The target is the phosphocarrier protein HPr from Propionibacterium.

Target sequence: MIGRSVTIGDPLGVHARAAALLARTAGRFKSSVWLSCHDGRASLTNQLRVMALGIGPGDEVLVLADGIDEDEALEAVAAQLGLRIDPSNG

Starting binder sequence: MSEEEIAAALNRLLREAEEKVEALEAEPGSSEAARNAAVLKRVIVEIREEARQPGGLRDAYETLKTIL

The predicted pose of the binder on its target:
Amino acid sequence: MIGRSVTIGDPLGVHARAAALLARTAGRFKSSVWLSCHDGRASLTNQLRVMALGIGPGDEVLVLADGIDEDEALEAVAAQLGLRIDPSNG
Amino acid sequence: MSEEEIAAALNRLLREAEEKVEALEAEPGSSEAARNAAVLKRVIVEIREEARQPGGLRDAYETLKTIL
Repeated sequence: MIGRSVTIGDPLGVHARAAALLARTAGRFKSSVWLSCHDGRASLTNQLRVMALGIGPGDEVLVLADGIDEDEALEAVAAQLGLRIDPSNG
Repeated sequence: MSEEEIAAALNRLLREAEEKVEALEAEPGSSEAARNAAVLKRVIVEIREEARQPGGLRDAYETLKTIL
């Protein structure tokens, strides 16, 4: 199991589309992937719990990956979290 | 799938999501169910808004299908 802290780049935080995209990215891997923020934790397979964490723009989120391909899963999810999904202010 | 077929499938998923909100709100004494209902209500609003955007119908459908 490995972890990395990521600052959220999306101006809308982890909203419905962001949560769904994160779930699809994590689903490419055999490892379990979790987010930890605001004293809560959620598996990426439970998008409602992920959204319930209340992750907003600029928040620091700990990404946890556990499994045989955990390095690859962590890299992919962390990269996704750093992206801006809504370019309306860009 | 055609745009018409996607719209029909999205409407079915929206009805399912609304029914799930009602079921979650009916759970007595569950703060987690109340929180999930509130989050799912926000999802429904976001999905309807995305579906109204030009070219947004497929993305809205795929997002809600993943969440449900």

Every complex described here is a computed model, and every binding outcome is a prediction rather than a measurement.

## Step 1: T63E

Would T63E, in the binder's third helix, hurt its grip on the target? Yes, predicted binding falls far below that of the starting design, which remains the baseline. T63 rests against target A16 and A20, whereas the variant finds no reliable placement. Glutamate may be too long for this spot.

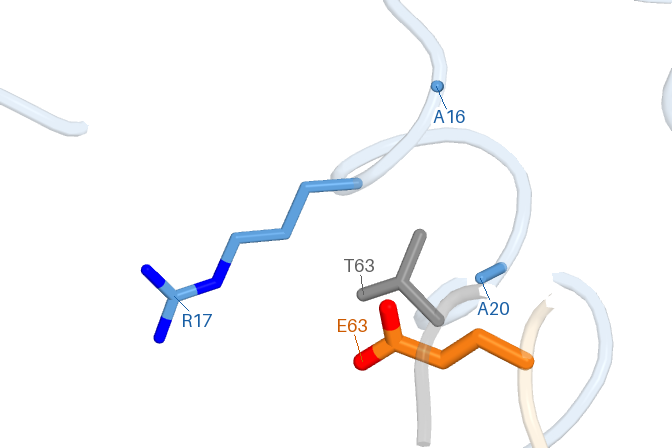
T63E beside target A16, R17 and A20, with the old side chain gray, the new one orange and target residues blue. Only one of the repeated predictions is pictured each time, with dashes for its possible hydrogen bonds; the text goes by what most predictions agree on, which may be fewer bonds.

## Step 2: L40R+E46D

Does L40R+E46D, in helix 2, improve recognition? No, predicted recognition worsens sharply. L40 touches target L48, and E46 hydrogen-bonds to the backbone of target A16; the variant has no dependable bound arrangement. Charging a hydrophobic contact or shortening the hydrogen-bonding side chain could each be responsible.

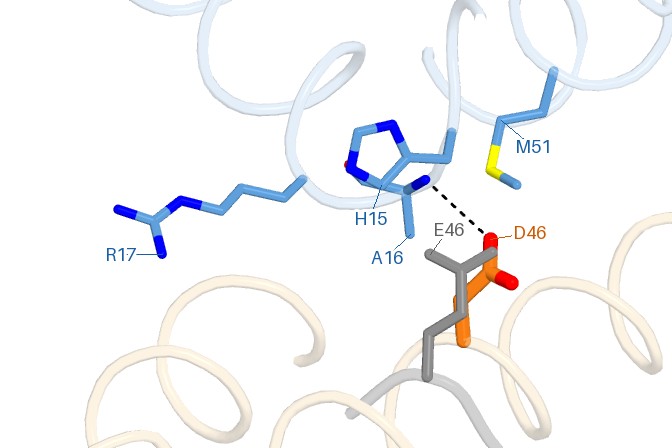
E46D with target H15, A16, R17 and M51.

## Step 3: N36L

True or false: N36L would cost the binder some binding. False; it gains predicted binding, and N36L joins the baseline. On helix 2, N36 only grazes target L48, while leucine settles against both L48 and R49, plausibly a better match for their hydrocarbon portions. Binder E32 also gains a salt bridge to R49.

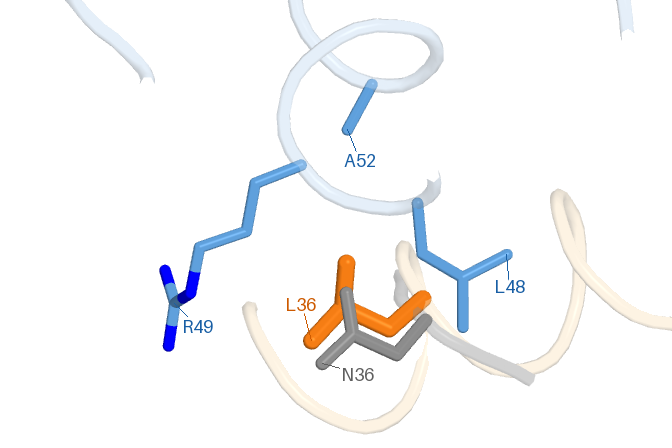
N36L with target L48, R49 and A52.

## Step 4: T63R

Would T63R loosen the binder's hold? Yes, modelled binding weakens greatly. Threonine's contacts with target A16 and A20 give way to an uncertain placement. Arginine is probably too long, and target R17 and R24 may repel its positive charge.

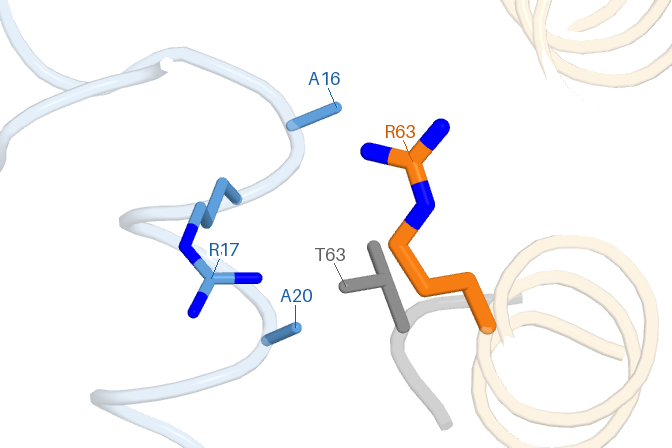
T63R with target A16, R17 and A20.

## Step 5: V39I

Does V39I confer better recognition? No, predicted recognition worsens. V39, on helix 2, nestles against target L48, M51 and A52, but isoleucine loses L48. Even one extra carbon seems to disturb the fit.

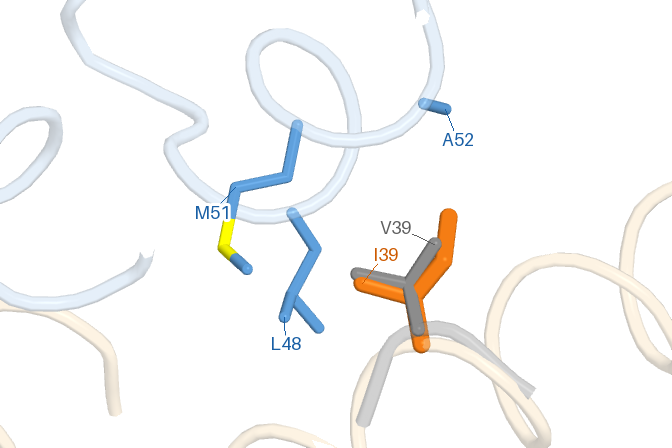
V39I with target L48, M51 and A52.

## Step 6: L14F+E46Q

True or false: L14F+E46Q would cost binding. True, the predicted loss is large. L14, in helix 1, makes no lasting target contact, E46 bonds to the backbone of target A16, and the variant cannot be placed reliably. Neutral glutamine may accept that hydrogen bond less well, or phenylalanine may disturb the binder's fold.

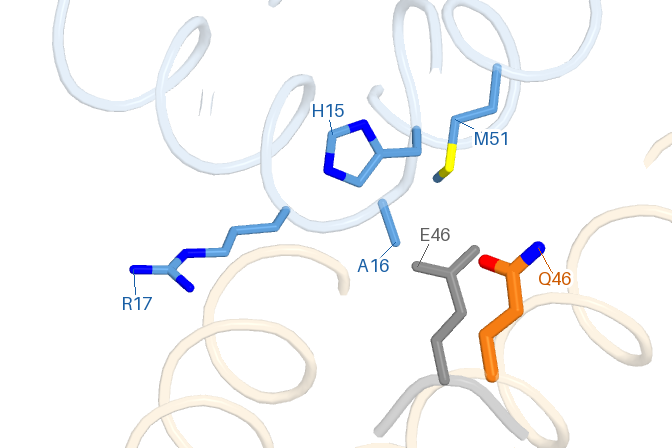
E46Q with target H15, A16, R17 and M51.

## Step 7: R35Y

Would R35Y hurt the binder's grip? Yes, binding is expected to weaken severely. R35, on helix 2, lies against target A52, and with tyrosine no convincing complex emerges. A rigid ring may not fit where a flexible chain does.

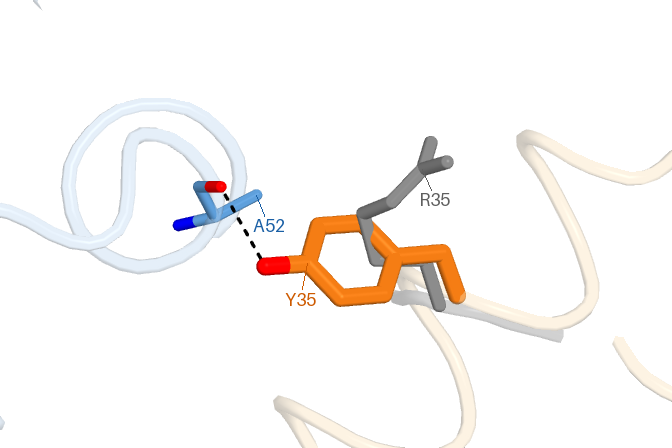
R35Y with target A52.

## Step 8: T63D

Does T63D improve recognition of the target? Yes, predicted recognition improves, and T63D enters the baseline. Aspartate keeps the contact with target A20, trades A16 for R17, and forms salt bridges with R17 and R24, although binder V43 also loses touch with A16.

A short acid apparently reaches both arginines without crowding the surface. Glutamate has the same charge but is longer, which may explain step 1, though that edit precedes N36L.

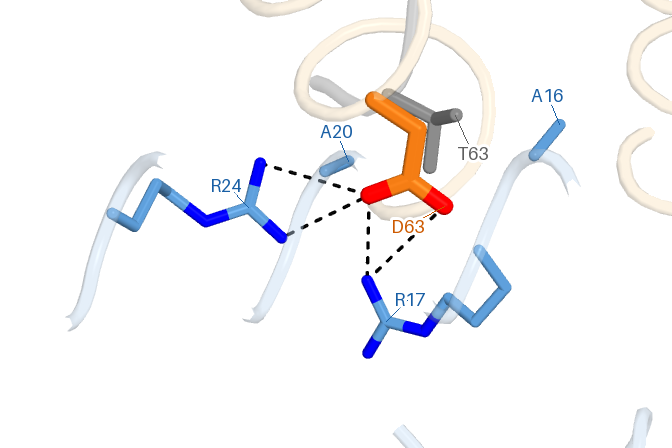
T63D with target A16, R17, A20 and R24.

## Step 9: T66S

True or false: T66S would sacrifice some binding. True, computed binding drops steeply. T66, on helix 3, touches target A20 and hydrogen-bonds to R24, while serine bonds to target Q47 instead. Threonine's methyl group may supply packing that the new hydrogen bonding cannot replace.

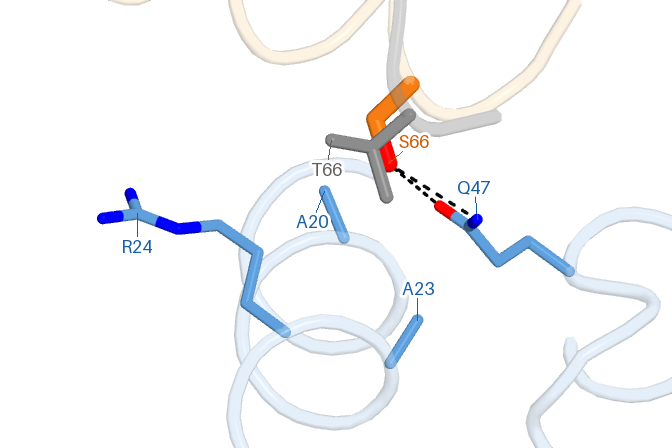
T66S with target A20, A23, R24 and Q47.

## Step 10: E32M+E50M

Would E32M+E50M weaken the grip? No, predicted binding holds about steady, and the baseline is unchanged. On helix 2, the salt bridges from E32 to target R49 and from E50 to target R17 become methionine contacts with the same arginines. Binder V43 also regains target A16. Nonpolar contact may offset the lost charge pairing.

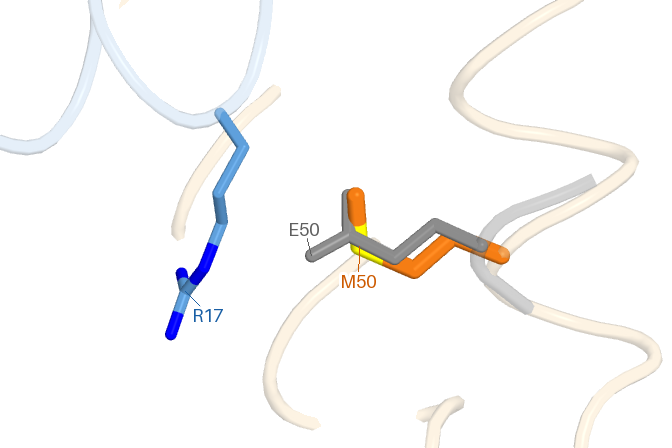
E50M with target R17.

## Step 11: I67Y

Does I67Y confer improved recognition? No, modelled recognition is far worse. Tyrosine keeps this helix 3 position's contacts with target A16, Q47 and L48, adding M51 and a hydrogen bond to the A16 backbone. However, binder E62 and T66 lose their hydrogen bonds to target R24, suggesting that the ring displaces the helix.

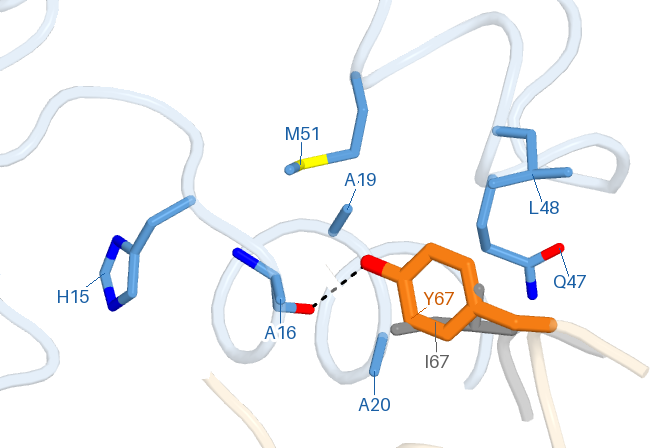
I67Y with target H15, A16, A19, A20, Q47, L48 and M51.

## Step 12: V39M+E62Y

True or false: V39M+E62Y would reduce binding. True, and the predicted drop is large. Methionine still meets target L48, M51 and A52, and position 62, on helix 3, keeps its backbone hydrogen bond to target R24. The contacts do not explain this result.

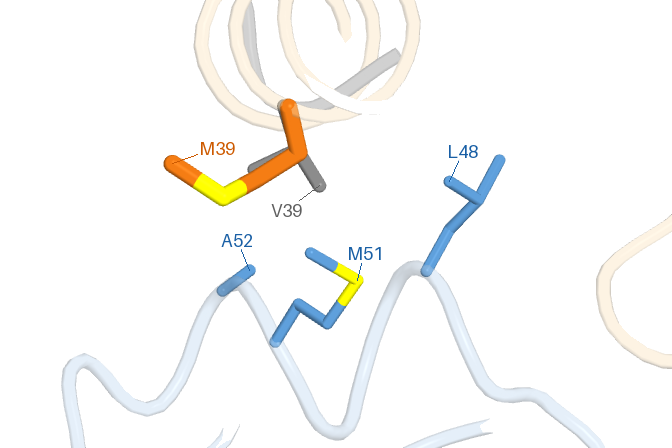
V39M with target L48, M51 and A52.

## Step 13: T66F

Would T66F hurt the binder's hold? Yes, it is predicted to weaken binding. Phenylalanine keeps target A20 and spreads onto A23 and R24, but the hydrogen bonds to R24 from binder T66 and E62 disappear. Broader contact seems a poor exchange for them.

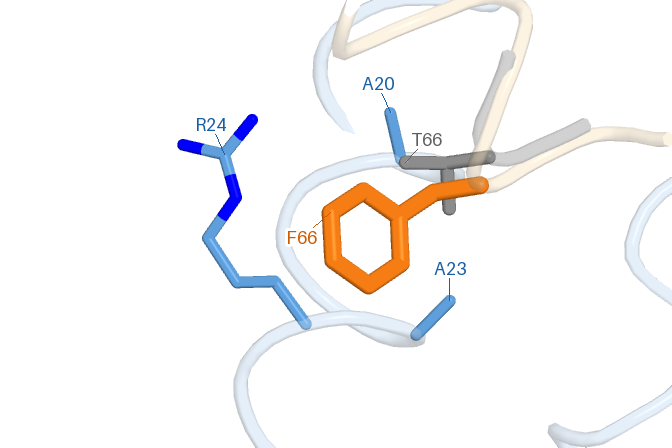
T66F with target A20, A23 and R24.

## Step 14: L40F

Does L40F improve recognition? No, computed recognition declines sharply. Phenylalanine touches target L48 just as leucine does, but binder L36 loses its contact with target R49. The bulkier ring may shift this stretch of helix 2.

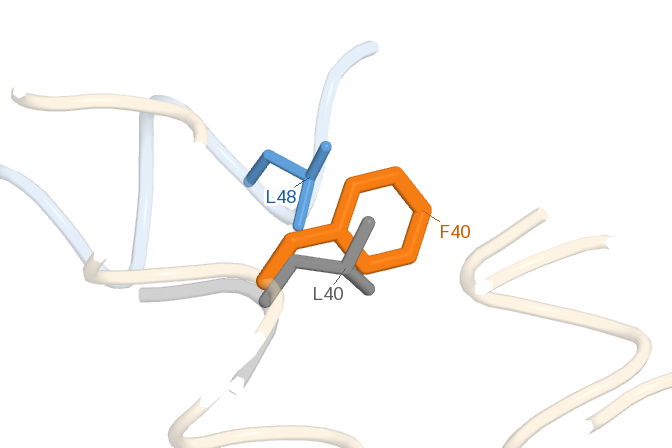
L40F with target L48.

## Step 15: L24M+I47V

True or false: L24M+I47V would cost some binding. False; predicted binding improves, and both edits join the baseline. Neither binder position 24, in helix 1, nor 47, in helix 2, touches the target consistently before or after. Contacts therefore leave the gain unexplained, and neither edit can be credited alone.

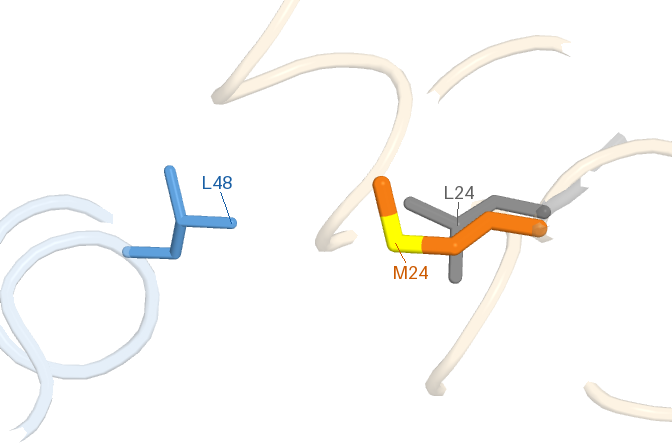
L24M with target L48.

## Step 16: V39M

Would V39M alone hurt the grip? Yes, modelled binding weakens. Methionine keeps target M51 and A52 but here loses valine's contact with L48. Together with steps 5 and 12, this suggests that larger side chains fit the site poorly.

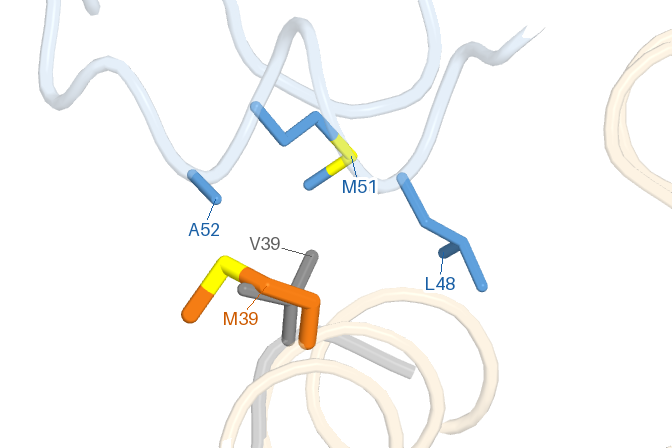
V39M with target L48, M51 and A52.

## What the predictions favor

The best design carries N36L+T63D+L24M+I47V. Its interface is modelled with confidence, and its predicted binding is far better than the starting design's.

Final binder sequence: MSEEEIAAALNRLLREAEEKVEAMEAEPGSSEAARLAAVLKRVIVEVREEARQPGGLRDAYEDLKTIL

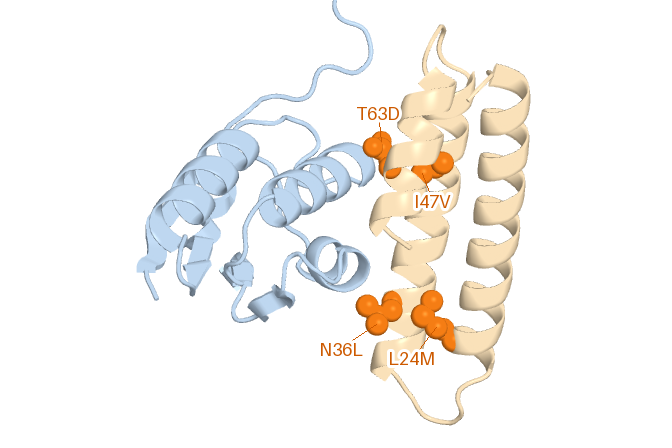
The whole final complex, with the target pale blue, the binder pale orange and side chains that differ from the start as orange spheres.

On binder helix 2, the predictions favor modestly sized aliphatic side chains, L36, V39, L40 and V43, over the target patch formed by L48, R49, M51 and A52. They also favor keeping R35, and E46 for its bond to the target A16 backbone, although E46 is never edited alone. Binder positions 32 and 50 are more permissive, accepting methionines together in place of glutamates.

On helix 3, they favor short acids, with D59 pairing with target R17 and D63 with both R17 and R24. Binder T66 and the E62 backbone hydrogen-bond to R24, while I67 provides a compact hydrophobic contact with target A16, A20 and Q47.

The predictions argue against long charged residues at binder position 63, enlarging V39, trimming T66 to serine, and placing aromatic rings at 35, 40, 66 or 67, even where a ring touches more of the target.